Student: The target is the PID domain of human C-Jun-amino-terminal kinase-interacting protein 1, and its site combines a helix with nearby strands and loops.

Target: SDWVDQFRVKFLGSVQVPYHKGNDVLCAAMQKIATTRRLTVHFNPPSSCVLEISVRGVKIGVKADDSQEAKGNKCSHFFQLKNISFCGYHPKNNKYFGFITKHPADHRFACHVFVSEDSTKALAESVGRAFQQFYKQFVE

Starting minibinder: NLLKKVIKKLEEKGYFFIPDSVIEELVKKFIKETGSKELKEAVKWIERRIKRVYKRYEEEENN

In silico complex, binder last:
Amino acid sequence: SDWVDQFRVKFLGSVQVPYHKGNDVLCAAMQKIATTRRLTVHFNPPSSCVLEISVRGVKIGVKADDSQEAKGNKCSHFFQLKNISFCGYHPKNNKYFGFITKHPADHRFACHVFVSEDSTKALAESVGRAFQQFYKQFVE
Amino acid sequence: NLLKKVIKKLEEKGYFFIPDSVIEELVKKFIKETGSKELKEAVKWIERRIKRVYKRYEEEENN
């Protein structure tokens, strides 16, 4: 039967990246976002969200409990696995997680970066299981 | 070799997130099932399988 895993995280931002995979690409994106956030004013804290992982892909859902912005325009994004090329956590701080996507209409890549109060190893493993299940279907 | 050519051709068609190991298994399966090593035939055979999987999830999303 189909499974869904859920993880509570905070969304730190997205940044365009030059390549579709690699730990170096992921870490550079995390560093760029960390630098940008240190330079900004403290009026824009990171958004709480729920990542839903399944063989269909990764959904970013915004929890309605964060202030008055929870109105009829729910800010959720869904990325099909065919458009997700890489994911992982930072090797020196496993509370930082990211995944890389391709824009469907062109060859631009973006890295979406999150932080959790807990290790993101289970989150990365969930995405890995989804990848394995998805691509196994190609050869079966 | 045929594998590298298939990988490059699939990437040109927009299928560049598929792991190389999966493409290798598909190429081996193509050769075993068809007896062919023709690049255009391999790419077409593999693309049909990719689209079969993609269509499965399109139908599930539309439910």

How do they meet?

Tutor: All structures and effects here come from computation, not experiment. The binder's Phe16 and Phe17 lie by target Lys102, while its second and third helices surround target Phe138. Each variant is compared with its parent, the best design so far.

Student: Is Phe16Tyr + Tyr57Asn a downgrade from the start?

Tutor: Yes, a predicted downgrade. Binder Tyr16 adds a hydrogen bond to target His107, but Asn57 only grazes target Phe134 and Gln137, where tyrosine packed. Binder Arg49 also loses its bond to the target's Phe138 backbone.

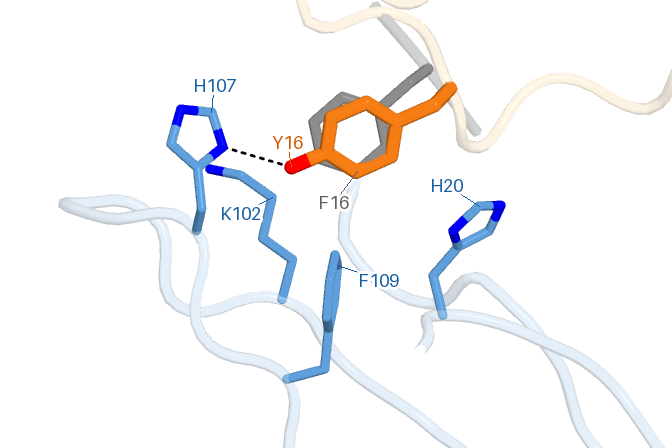
Phe16Tyr near target His20, Lys102, His107 and Phe109, with the old side chain gray, the new orange and target residues blue. Here and below, any dashes link polar atoms that lie close in one sampled model; some don't hold up in repeat predictions, and the text doesn't count them.

Student: Does Lys5Glu + Phe16Tyr + Ile18Leu help, hurt or do neither?

Tutor: It is predicted to help, and becomes the parent. Where Phe16 met only target Lys102, Tyr16 also reaches His20, Phe109 and His107, hydrogen-bonding to the last. Binder Leu18 keeps isoleucine's contacts, and position 5 has none. The hydroxyl plausibly contributes, though no mutation is isolated.

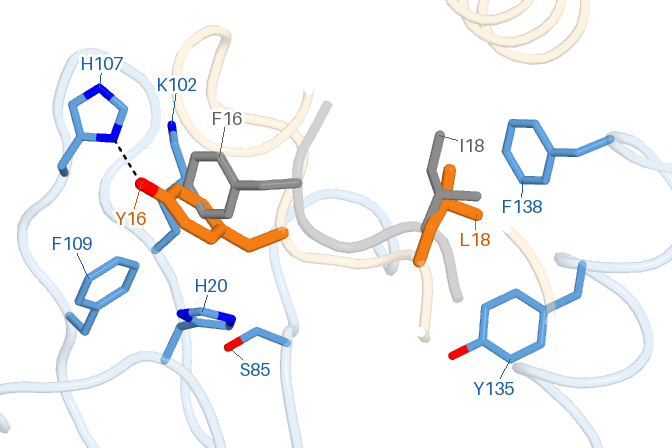
Phe16Tyr + Ile18Leu near target His107, Phe109, Tyr135 and Phe138.

Student: Is Tyr57Asn + Glu59Met a gain, a loss or neutral?

Tutor: A predicted gain, and both are carried forward. Binder Asn57 gives up the ring's packing but keeps a hydrogen bond to target Gln137, a natural partner for an amide. Position 59 makes no lasting contact either way. Tyr57Asn also appeared in a losing variant, so context may matter.

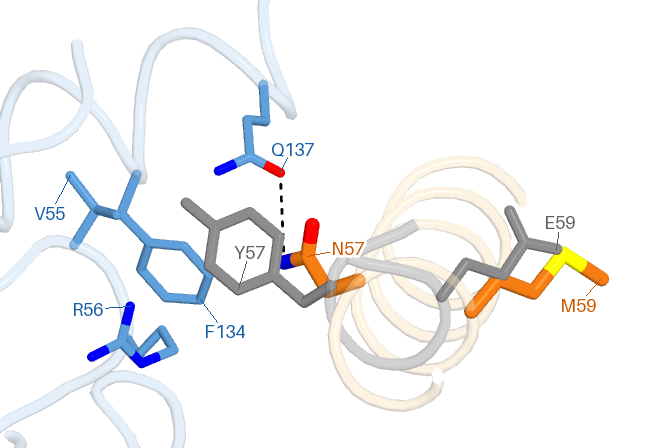
Tyr57Asn + Glu59Met near target Arg56, Phe134 and Gln137.

Student: Would Asn1Ser + Lys44Glu improve, impair or maintain binding?

Tutor: It is expected to maintain it, so the parent stays. Neither binder position engages the target before or after.

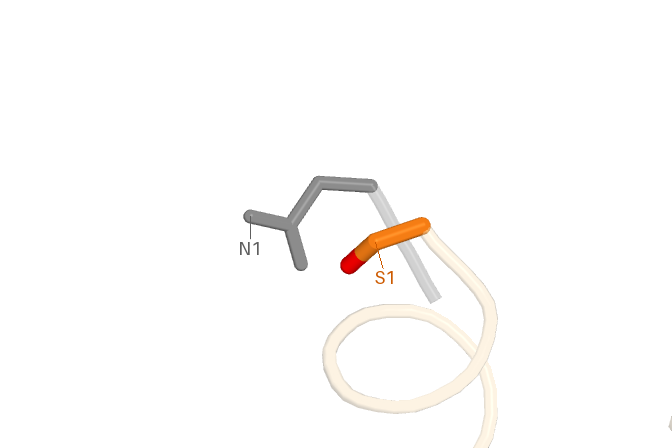
Asn1Ser, with no target residue close enough to draw.

Student: Does Tyr16Thr + Arg49Phe enhance affinity?

Tutor: No, predicted affinity is greatly diminished, and the binder cannot be placed reliably. Threonine probably lacks the reach to target His107, and phenylalanine cannot replace arginine's hydrogen bonds to the target backbone at Phe138 and Glu140.

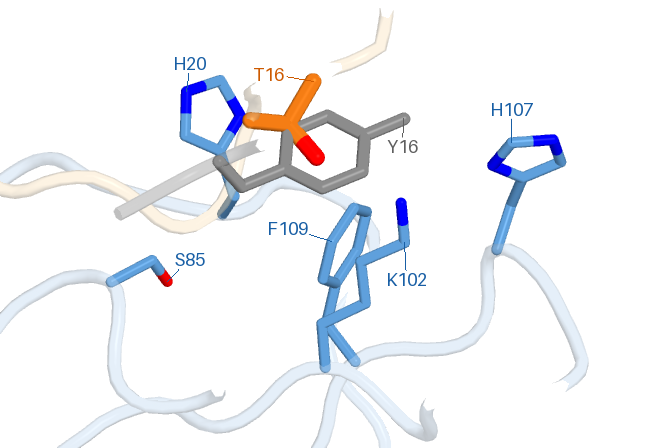
Tyr16Thr with target His20, Lys102, His107 and Phe109.

Student: How does Glu25Leu + Asn57Tyr affect affinity?

Tutor: There is no discernible computed effect, and the parent stays. Binder position 25 leaves target Val139, while Tyr57 trades the bond to target Gln137 for one to the target's Arg56 backbone, with added packing. These changes may cancel.

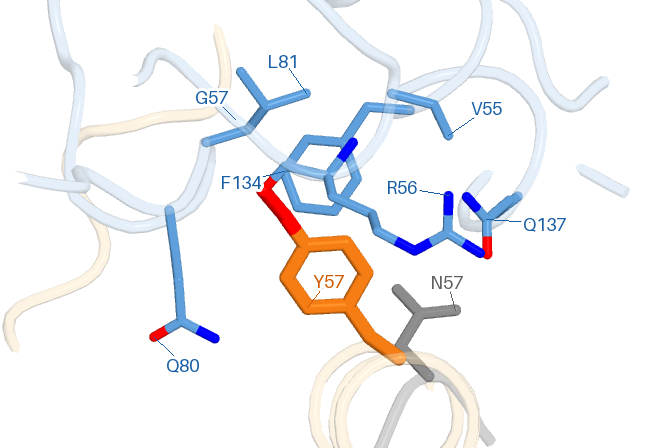
Asn57Tyr near target Arg56, Gln80 and Gln137.

Student: Should Lys40Glu + Glu60Pro count as a downgrade?

Tutor: No, it is a slight predicted upgrade and the new parent. Neither position holds the target steadily, so contacts don't explain it.

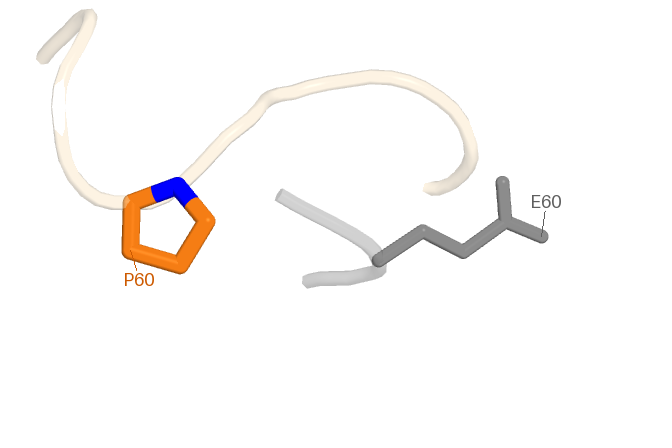
Glu60Pro, with the old binder overlaid on the new pose and no target residue nearby.

Student: How would you label Tyr16His + Pro19Asp + Met59Lys?

Tutor: A large predicted loss. His16 lacks the bond to target His107, and Asp19 scarcely reaches target Tyr135, whose ring probably suits proline better than a charge. Lys59 adds contact with target Phe78, but the binder shifts and its Phe17 backbone loses a bond to Tyr135.

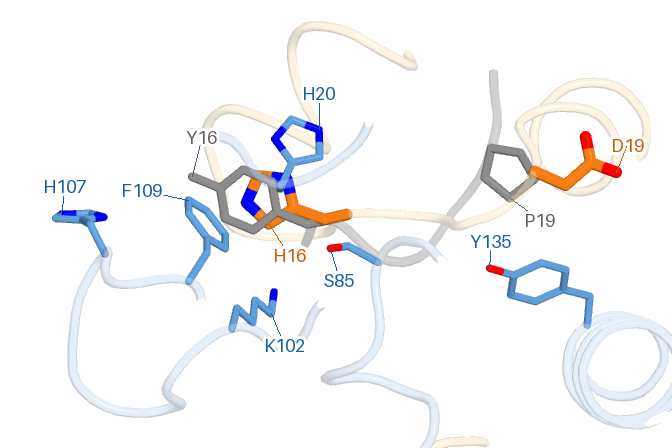
Tyr16His + Pro19Asp near target His107, Phe109 and Tyr135.

Student: What is your estimate for Arg56Tyr + Asn57Trp?

Tutor: It is expected to impair binding severely. Binder position 56 stays marginal, while Trp57 replaces the hydrogen bond to target Gln137 with broad packing, from target Val55 to Phe134. Added bulk may be a poor substitute for that polar contact.

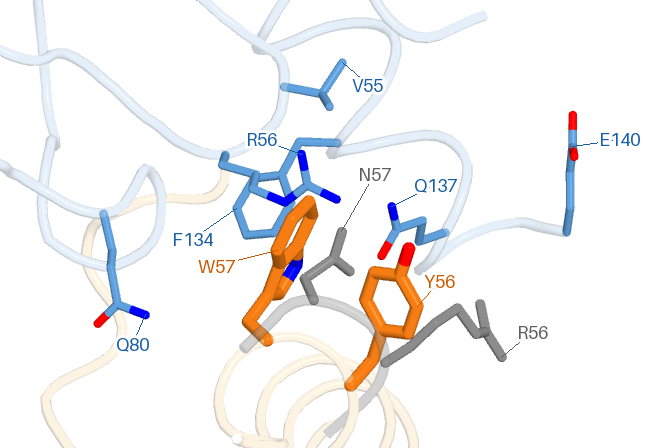
Arg56Tyr + Asn57Trp near target Val55, Arg56, Phe134 and Gln137.

Student: Does Glu25Lys + Met59Leu bind more tightly than the parent?

Tutor: No, modelled affinity is comparable, and the parent stays. Lys25 lets go of target Val139, and position 59 moves from target Arg56 to Gln80 and Lys82. These contacts seem adaptable.

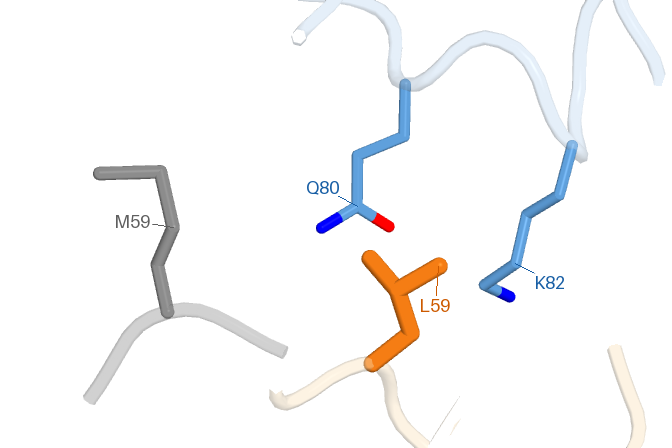
Met59Leu near target Gln80 and Lys82, with the old binder overlaid on the new pose.

Student: What does Phe17Met + Lys29Ala do to affinity?

Tutor: Predicted affinity falls sharply. Binder Phe17 lay against target Lys82, Phe134 and Phe138. In a shifted pose, Met17 sits by target Ile84 and Ser85 instead, without the backbone bond to Tyr135. Binder Lys29 made only glancing contact, so the missing ring is the likelier cause.

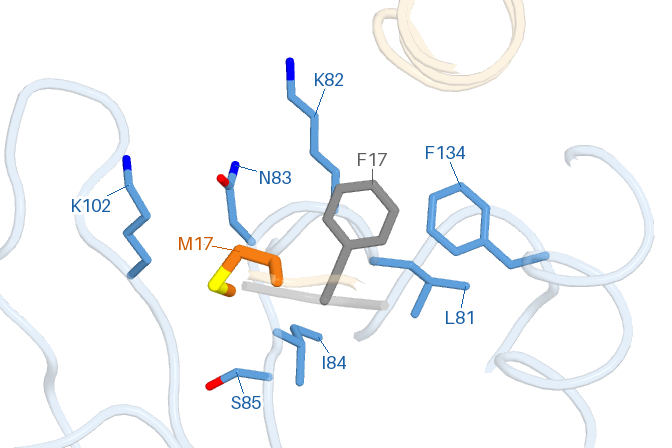
Phe17Met near target Lys82, Ile84, Ser85 and Phe134.

Student: Is Met59Asp + Asn62Val a step down?

Tutor: Yes, a predicted downgrade. Asp59 loses methionine's packing against target Arg56, perhaps because it is shorter, and binder position 62 stays peripheral. A new salt bridge from binder Glu58 to target Lys82 doesn't compensate.

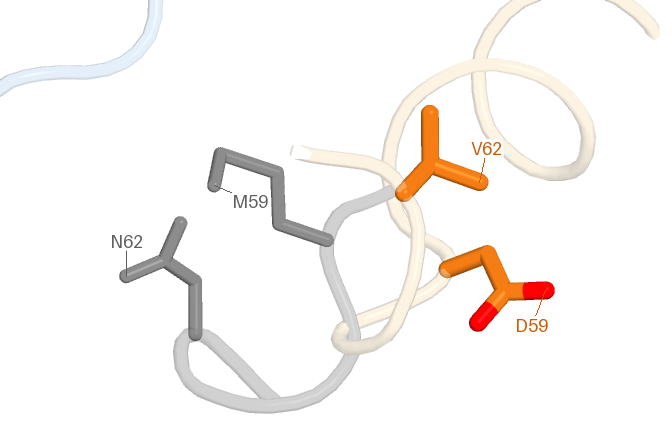
Met59Asp + Asn62Val, with the old binder overlaid on the new pose and no target residue nearby.

Student: Gain, loss or neutral for Tyr16Phe + Pro19Asp + Lys51Leu?

Tutor: A large predicted loss, with no trustworthy placement of the binder. Its Lys51 had no stable contact, so suspicion falls on losing the hydroxyl by target His107 and the proline against target Tyr135.

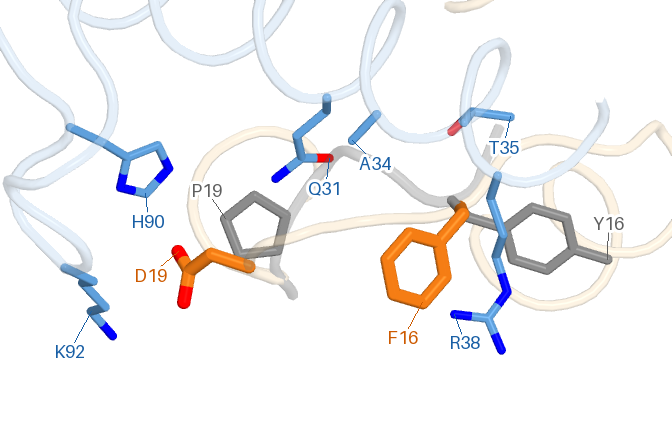
Tyr16Phe + Pro19Asp with target Gln31, Arg38 and His90, the old binder overlaid on the new pose.

Student: Should Tyr16Thr + Val53Leu improve, impair or maintain binding?

Tutor: It is expected to impair it greatly. Thr16 keeps target His20 and Phe109 but loses Lys102 and His107. Leu53 loses target Phe134, suggesting that compact valine fits better, though the effects can't be separated.

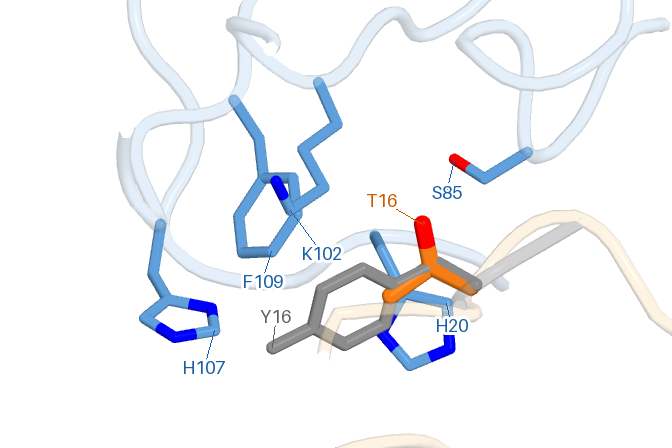
Tyr16Thr near target His20, Lys102, His107 and Phe109.

Student: Is affinity enhanced in Tyr16Phe + Asn57Phe?

Tutor: No, computed affinity is diminished. Phe16 retains tyrosine's packing and Phe57 rests on the target helix, but their hydrogen bonds to target His107 and Gln137 are gone. Packing alone seems insufficient.

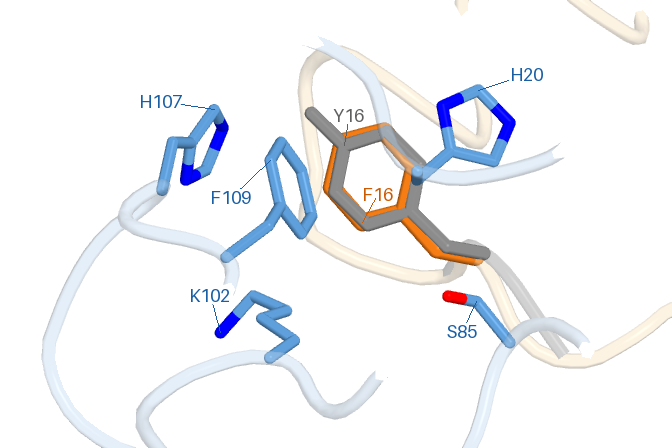
Tyr16Phe near target His20, Lys102, His107 and Phe109.

Student: And how do you evaluate Tyr16Phe + Asn57Gln?

Tutor: Predicted affinity decreases, with the same bonds missing. Gln57 keeps an amide yet only rests against target Phe134, so its extra length may misplace that group.

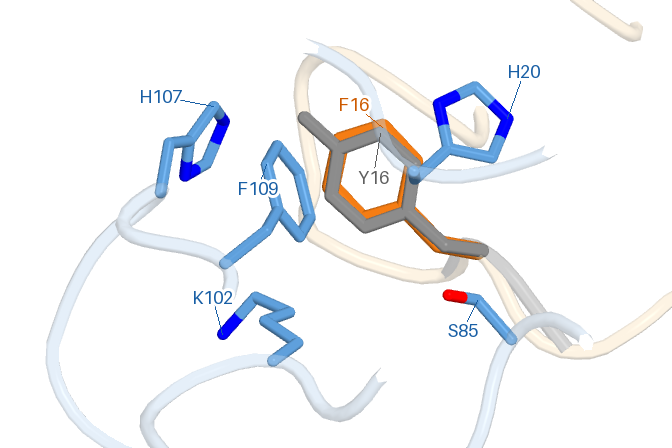
Tyr16Phe beside target Ser85, Lys102, His107 and Phe109.

Student: Would Glu40Lys + Lys44Glu + Asn57Tyr be a downgrade?

Tutor: Yes, a large predicted one. Tyr57 swaps the bond to target Gln137 for packing and a backbone bond to target Gln80, while binder positions 40 and 44 stay off the interface. Asn57Tyr was tolerated alongside Glu25Leu, so contacts don't fully explain this drop.

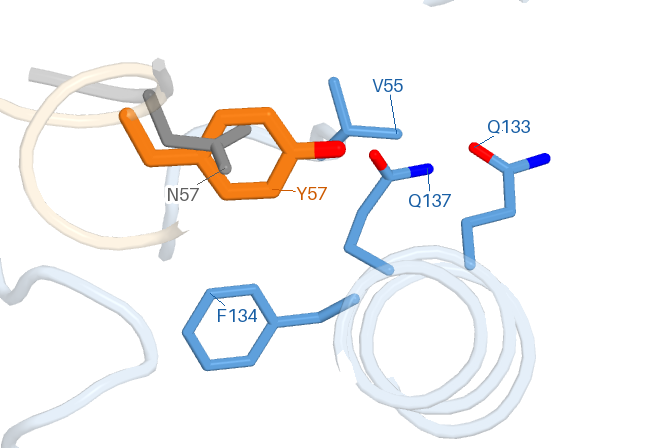
Asn57Tyr near target Val55, Phe134 and Gln137.

Student: Which design is best overall?

Tutor: The one carrying Lys5Glu + Phe16Tyr + Ile18Leu + Lys40Glu + Tyr57Asn + Glu59Met + Glu60Pro. It is predicted to bind far better than the start, with a confidently modelled interface.

Its sequence: NLLKEVIKKLEEKGYYFLPDSVIEELVKKFIKETGSKELEEAVKWIERRIKRVYKRNEMPENN

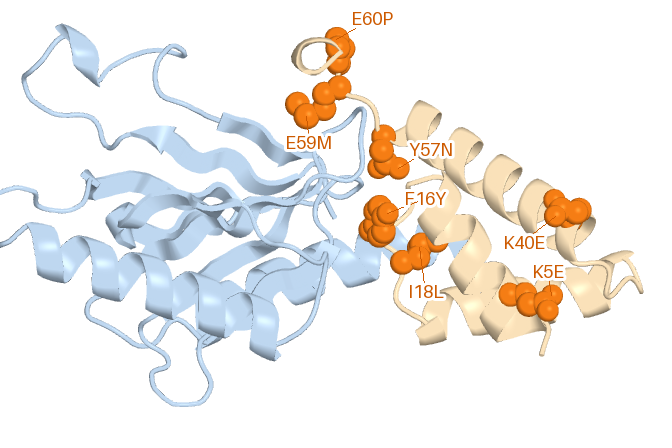
The final complex, with the target pale blue, the binder pale orange and side chains that differ from the start as orange spheres.

Student: What does this target want from a binder?

Tutor: The predictions favor an aromatic binder loop: Tyr16 hydrogen-bonding to target His107, Phe17 against target Phe134 and Phe138, and Leu18 and Pro19 on target Tyr135. The binder's nonpolar Leu26, Ile50 and Val53 surround target Phe138, whose backbone accepts a bond from binder Arg49. A short amide at binder position 57 suits target Gln137, and methionine or leucine serves at 59, while position 25 appears tolerant.

They disfavor variants that remove the ring or hydroxyl at 16, the ring at 17 or the arginine at 49, or that put aspartate at 19 or 59 or tryptophan at 57. Since these mutations all came in combinations, each preference is an inference.